# A nanobody against Mesoderm development candidate 2

This site on Mesoderm development candidate 2, from Rhabditida, posed a problem of mixed chemistry. Its strands displayed methionine, phenylalanine and branched aliphatic side chains, bordered by both acidic and basic residues. A binder had to cover the greasy surface while accommodating the charges around it.

Target sequence: MQAATPEELMMLSKKGQSVMMFVGIGDVNGKRAEKVYTERWTGVWQNSLFNNHIDVQTFTIDDNRAVFLFADGSKAWEGKDFLLKQPQVSEVSLEGRQYPGPAFKGEKKEEL

Starting nanobody: QVQLVESGGGVVQPGRSLRLSCAASGFTVSSYDMGWYRQAPGKQRELVAYIFAKKGTTRYADSVKGRFTISRDNSKNTMYLQMNSLKPEDTAVYYCARVDMEDYGKQYWGQGTQVTVSS

The predicted pose of the binder on its target:
Amino acid sequence: MQAATPEELMMLSKKGQSVMMFVGIGDVNGKRAEKVYTERWTGVWQNSLFNNHIDVQTFTIDDNRAVFLFADGSKAWEGKDFLLKQPQVSEVSLEGRQYPGPAFKGEKKEEL
Amino acid sequence: QVQLVESGGGVVQPGRSLRLSCAASGFTVSSYDMGWYRQAPGKQRELVAYIFAKKGTTRYADSVKGRFTISRDNSKNTMYLQMNSLKPEDTAVYYCARVDMEDYGKQYWGQGTQVTVSS
């Protein structure tokens, strides 16, 4: 066993087990993203992940949120890293932790 | 504390119906997003049906649309999957899960119930 980080340990614990990851879509022209926009982009990202040998099923669960269901949960962290680079992603929630994406509201609300 | 127990699986002939139950304890079924998932032998687990906490809106995989219905009964604290017009390809272990969106998508899974559709 290597000296793994807590995140690496969680990732390894999910090998071969399904994991759901929740992805938020940022506002479009100052308004909440619509379901069609969300479905379009989640479809693009699903294809990208598939082309990198990461099987994921996507479902739009709200106008601006989607589920990414990873068949092999250990791949979810790679999926998270990919999605956090996408301009349209506001946040990713994975196994009890939230990660802000490029479309995260630019304010550091933690001050308030 | 959070516990999900699936039941209602069995062996049925194609074209028949079956209703799965997901009995919940430690939480109220209407307060959380919930879903039904299945895993066939040699295949990956897939989402079958999802129900939103607040609006009760439902979503289905294309392979089951028009045949399966997810619902919940708050008086029994139970979620259901009504499966009509069953096909051999519906054979799988079926799982229910609770999703805690306030805890960043943390998931709680049941142990599964077997559904076998064979002629």

All structures and changes in binding described here were computed rather than measured. Numbering runs sequentially along each chain, without an antibody scheme.

In the starting model, the binder's framework residues Tyr37 and Trp109 joined CDR3 around target Met20, while CDR2 lay over target Phe59 and Ile61. Each variant made one substitution in the current lead, initially this nanobody, and was compared with that lead.

1. Q107Y was computed to bind far more weakly. Gln107, in CDR3, had rested on target Met20 and hydrogen-bonded to its backbone. Tyrosine replaced that amide with a bulky ring, but the variant had no reliable docking arrangement, so the cause remained uncertain.

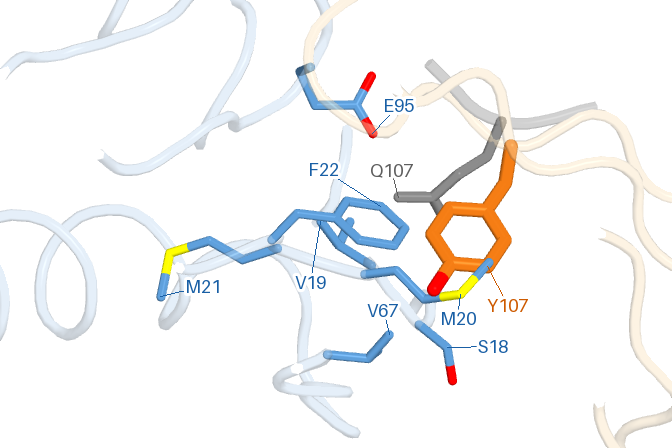
Q107Y overlaid on the earlier pose near target Met20 and Glu95, with the old side chain gray, the new one orange and target residues blue. Here and below, any dashes link polar atoms that lie close in one sampled model; a bond that most other predictions lack is treated as absent in the text.

2. The M101E substitution hurt predicted binding. Met101, also in CDR3, had lain against target Phe22, and the glutamate variant could not be placed with confidence. A carboxylate was probably a poor replacement for a flexible thioether beside that aromatic ring.

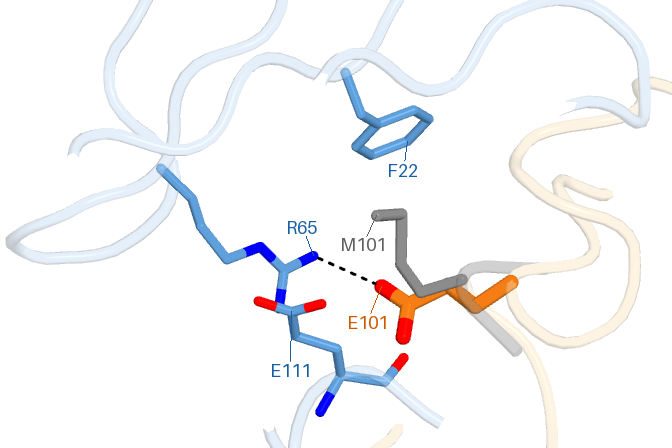
M101E with target Phe22, Arg65 and Glu111.

3. The F52V variant bound far better in the model and became the current lead. Phe52, in CDR2, had pressed against target Ile61, whereas valine only grazed Ile61 and Arg65. The gains appeared elsewhere: binder Asp33 formed a salt bridge with target Arg65, and binder Tyr50 reached target Val67. Removing the ring may have given these neighbors room to settle.

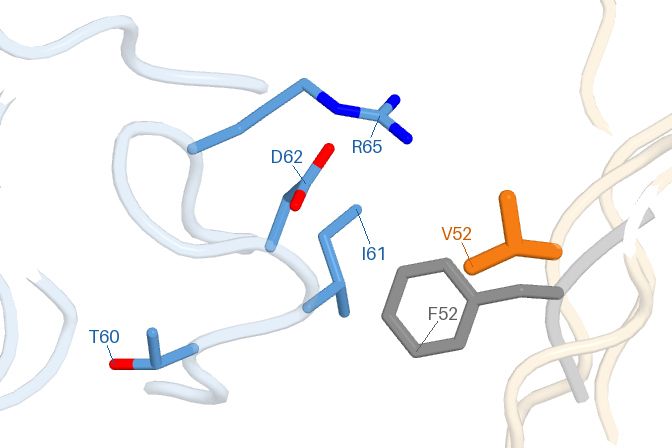
F52V with target Ile61, Asp62 and Arg65.

4. Predicted affinity after K55R was essentially unchanged, and lysine was retained. Lys55, in CDR2, had made only glancing contact with target Asp62, while arginine sat near the similarly charged target Arg32. This peripheral position apparently tolerated either basic side chain.

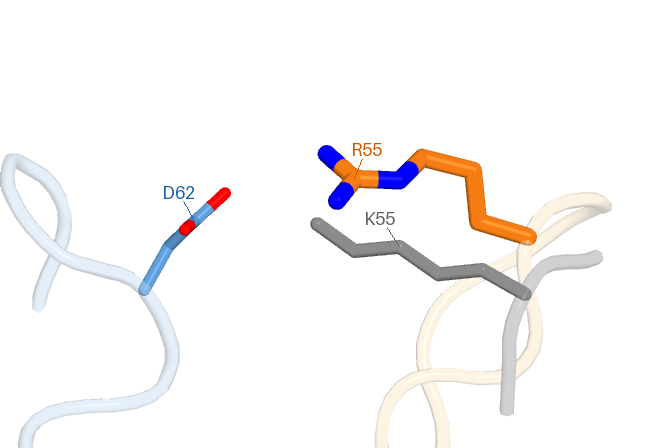
K55R with target Asp62.

5. Y50R was expected to lower affinity sharply. In the current lead, this CDR2 tyrosine had contacted target Phe22, Ile61 and Val67. Arginine yielded no trustworthy pose, plausibly because it brought a charge to a hydrophobic patch that had suited a ring.

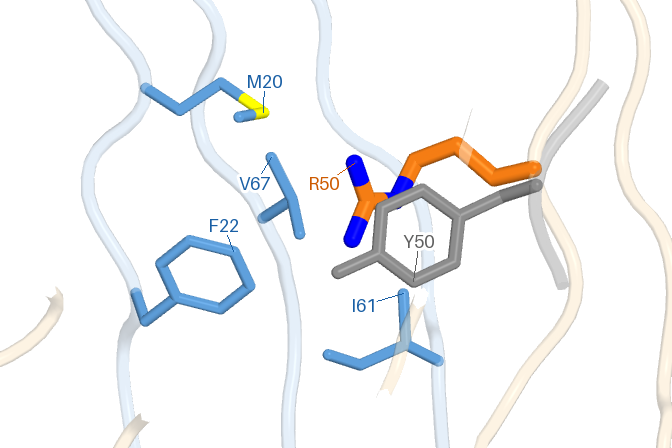
Y50R with target Phe22, Ile61 and Val67.

6. For Q107L, the calculation gave weaker binding. Leucine still touched target Met20 but could not supply glutamine's hydrogen bond to its backbone. Binder Tyr104 gained contact with target Ser93 but lost its backbone hydrogen bond to Gly96, and binder Arg45 and Trp109 parted from target Ser18 and Met20, respectively. Hydrophobic contact alone seemed insufficient here.

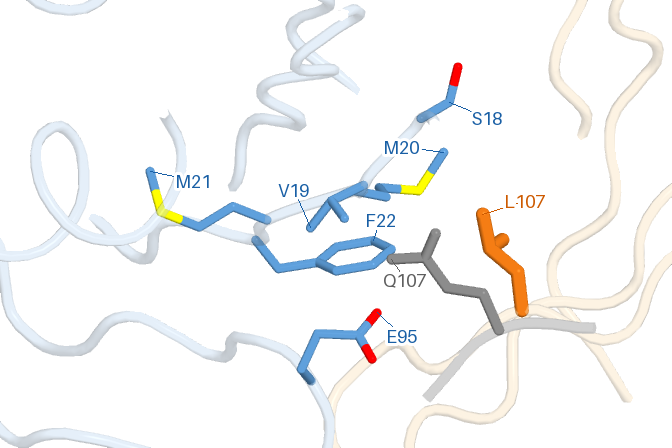
Q107L with target Ser18, Met20 and Glu95.

7. Q107Y, now made alongside Val52, helped predicted binding and was carried into the current lead. Tyrosine gave up the hydrogen bond to the backbone of target Met20, but lay against both Met20 and Glu95 and hydrogen-bonded to the latter. Binder Leu47 also gained contact with target Val67. Only F52V distinguished this variant from the first, so the value of this CDR3 tyrosine depended on a residue in CDR2, perhaps through how the whole nanobody was seated.

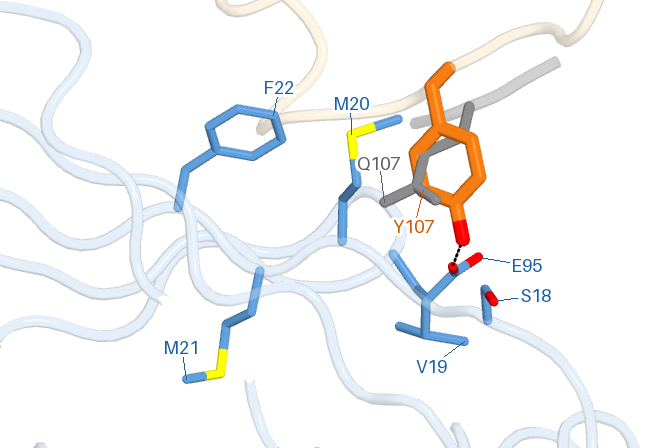
Q107Y with target Met20, Phe22 and Glu95.

8. The Y107E variant was modelled to bind far worse. Glutamate kept contact with target Met20 and recovered the backbone hydrogen bond, but put a negative charge beside target Glu95, formerly tyrosine's partner. Repulsion probably outweighed the recovered bond. Binder Leu47 also lost target Val67, and binder Arg59 lost its salt bridge to target Glu39 and its packing against Thr60.

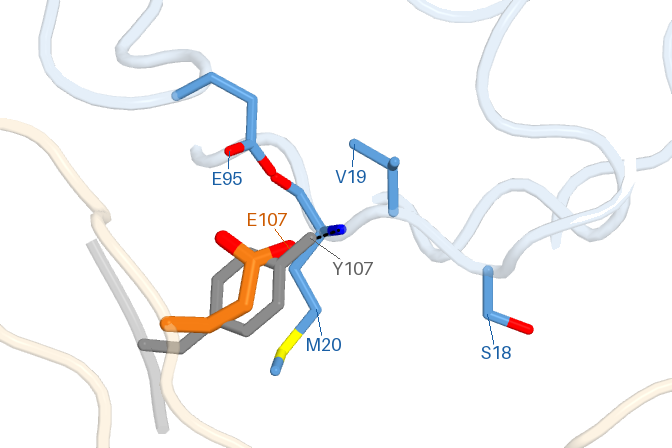
Y107E with target Met20 and Glu95.

9. Computed affinity after R59H was greatly reduced. Arg59, in CDR2, had lain along target Phe59 and Thr60, hydrogen-bonded to the Thr60 backbone and paired with Glu39, despite nearby Lys35. Histidine kept only the Phe59 contact, and the nanobody shifted. New contacts formed, including binder Tyr50 with target Met20, but the salt bridge from binder Asp33 to target Arg65 was among those lost. The rigid imidazole may have been unable to maintain the backbone bond.

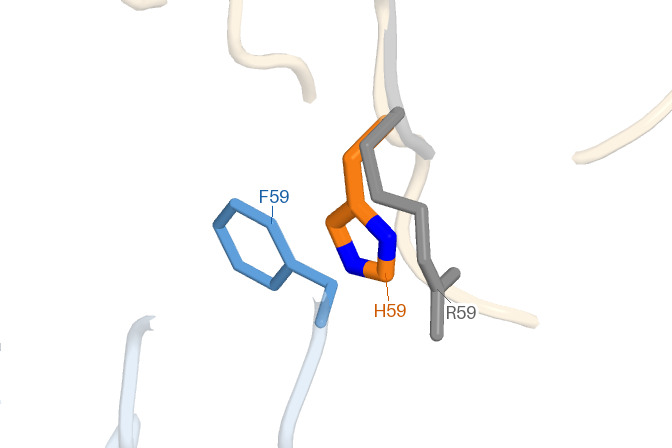
R59H with target Phe59, the previous binder overlaid on the new pose.

10. M101W was expected to lower affinity. Tryptophan preserved methionine's contact with target Phe22 and extended to Ile61 and Arg65, while binder Arg59 lost its packing against target Thr60. The indole touched more of the target, but its bulk may have disturbed the surrounding fit.

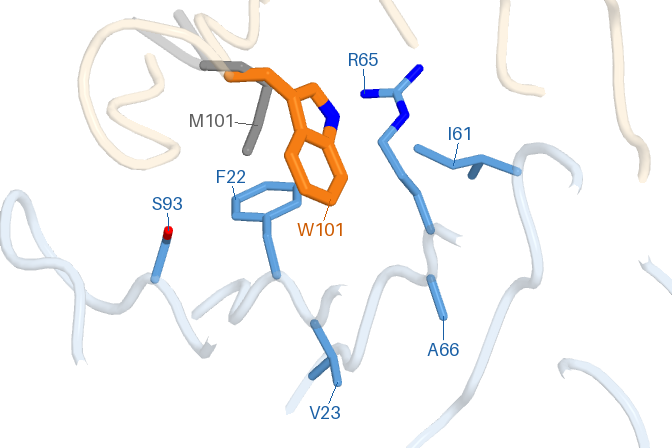
M101W with target Phe22, Ile61 and Arg65.

11. V99L gave much weaker computed binding. Both valine and leucine at this CDR3 position contacted target Met20 and Phe22. The losses lay farther away: binder Leu47 left target Val67, binder Lys55 lost a salt bridge with target Asp62, and binder Arg59 no longer rested on target Thr60. An extra methylene in the core may have been enough to nudge the surfaces apart.

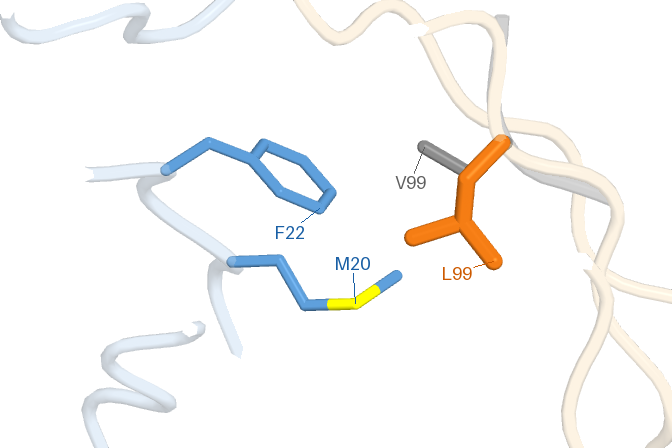
V99L with target Met20 and Phe22.

12. The Y107D substitution badly hurt predicted binding. It removed the ring that had engaged target Met20 and Glu95, and no dependable pose emerged. Together with the glutamate result, this suggested that an acid was unwelcome near target Glu95.

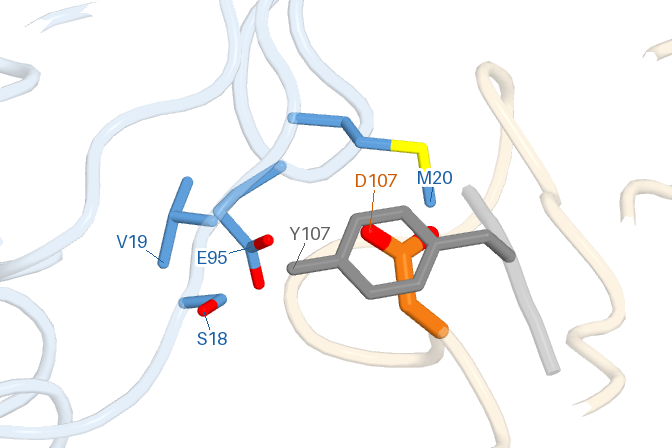
Y107D with target Met20 and Glu95.

13. The R59T variant bound about equally well in the model and was not carried forward. Threonine lost the salt bridge to target Glu39 and the unfavorable proximity to Lys35, but kept the Phe59 contact and the hydrogen bond to the Thr60 backbone. Set beside histidine, it suggested that this bond mattered more than a positive charge.

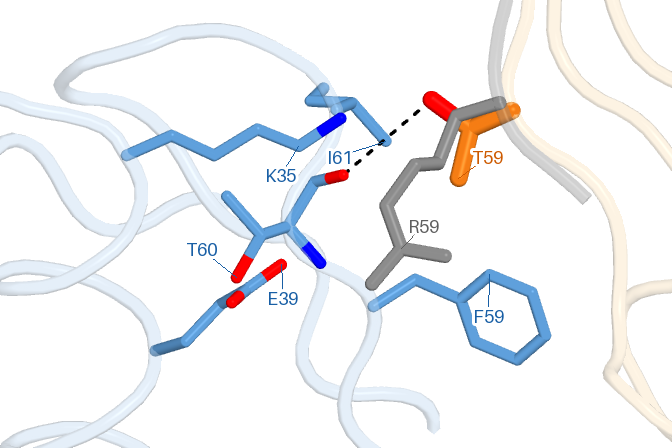
R59T with target Lys35, Glu39, Phe59 and Thr60.

14. Predicted affinity after M101V was reduced. Valine lost methionine's contact with target Phe22 and merely brushed Arg65. Although hydrophobic, it was probably too short to reach the ring.

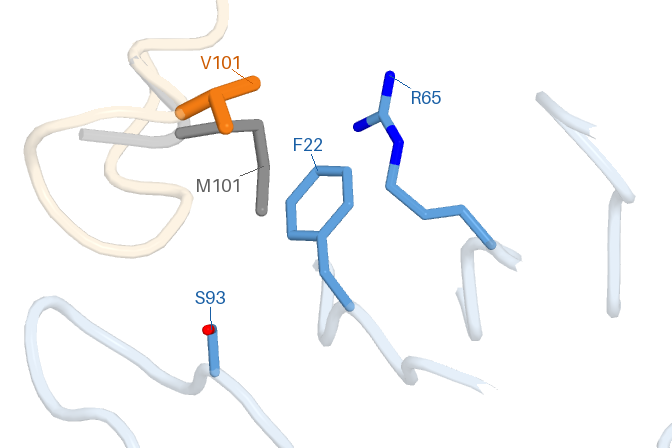
M101V with target Phe22, Arg65 and Ser93.

15. D103N was expected to leave affinity about the same, and aspartate stayed. Either side chain at this CDR3 position only skimmed target Gly96, so the charge seemed to contribute little. A new contact between binder Arg59 and target Ile61 brought no evident benefit.

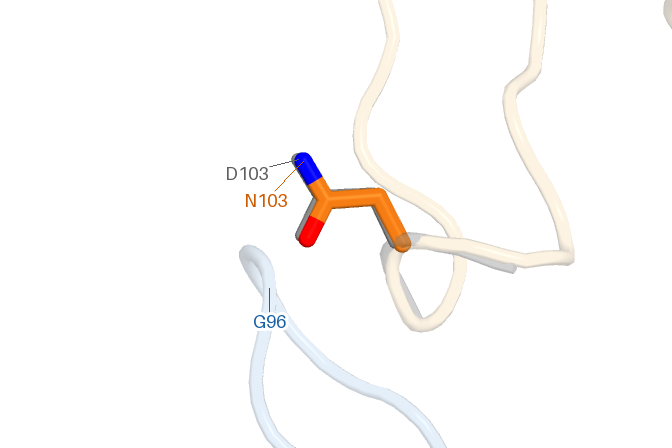
D103N with target Gly96.

16. For V99W, computed binding was far weaker. Valine had fitted against target Met20 and Phe22, whereas the tryptophan variant could not be docked convincingly. As with leucine, the likely explanation was too little room.

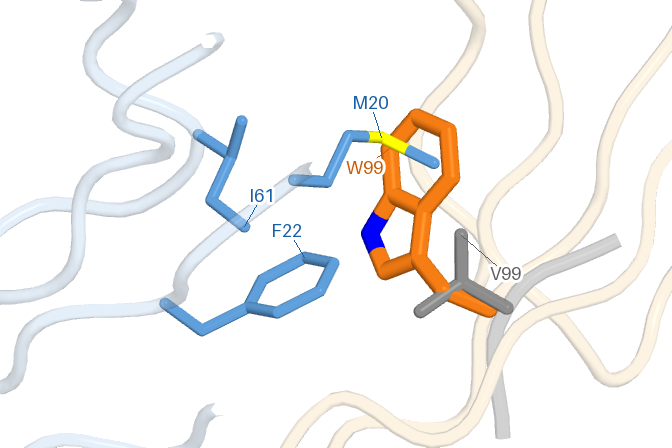
V99W with target Met20, Phe22 and Ile61.

17. The Y104S substitution was roughly neutral for predicted binding and was not adopted. Serine at this CDR3 position kept contact with target Gly96 and Arg97, but lost Gln98 and the main-chain hydrogen bond to Gly96. Meanwhile, binder Arg59 exchanged its interactions with target Glu39 and Thr60 for contact with Ile61 and a salt bridge to Asp63, and binder Met101 reached target Arg65. These gains may have offset the losses.

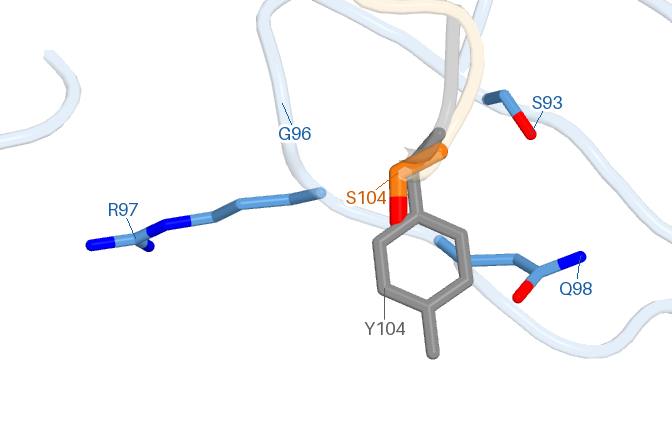
Y104S with target Gly96, Arg97 and Gln98.

The best design overall carried F52V and Q107Y. It had a confidently modelled interface and was predicted to bind far better than the starting nanobody.

Final sequence: QVQLVESGGGVVQPGRSLRLSCAASGFTVSSYDMGWYRQAPGKQRELVAYIVAKKGTTRYADSVKGRFTISRDNSKNTMYLQMNSLKPEDTAVYYCARVDMEDYGKYYWGQGTQVTVSS

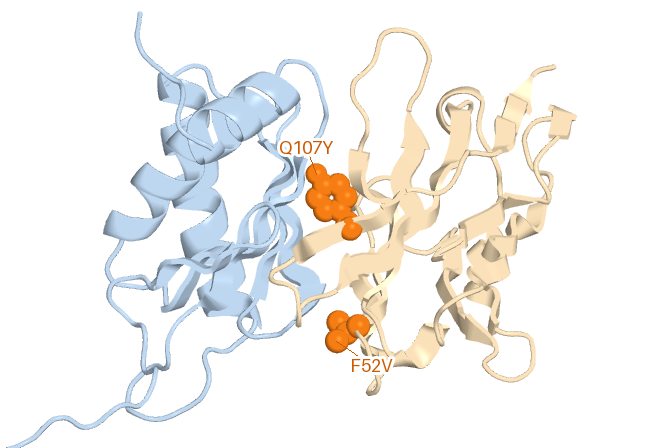
The final complex, with the target pale blue, the binder pale orange and the F52V and Q107Y side chains as orange spheres.

The predictions favored a closely fitted hydrophobic cover for target Met20, Phe22 and Ile61. On the binder, that meant compact valine at 99, long and flexible methionine at 101, and tyrosine at 50. Framework residues Tyr37, Leu47 and Trp109 also lined the interface, though they were never varied. Valine was preferred to phenylalanine at 52, where it accompanied a salt bridge from binder Asp33 to target Arg65.

Around that core, the predictions favored tyrosine at binder position 107 to engage target Met20 and Glu95, provided Val52 was present. Position 59 accepted arginine or threonine, both able to hydrogen-bond to the target backbone, while 55, 103 and 104 tolerated the substitutions tried. The binder residues to avoid were acids or leucine at 107, arginine at 50, histidine at 59, side chains larger than valine at 99, and acidic, short or very bulky ones at 101.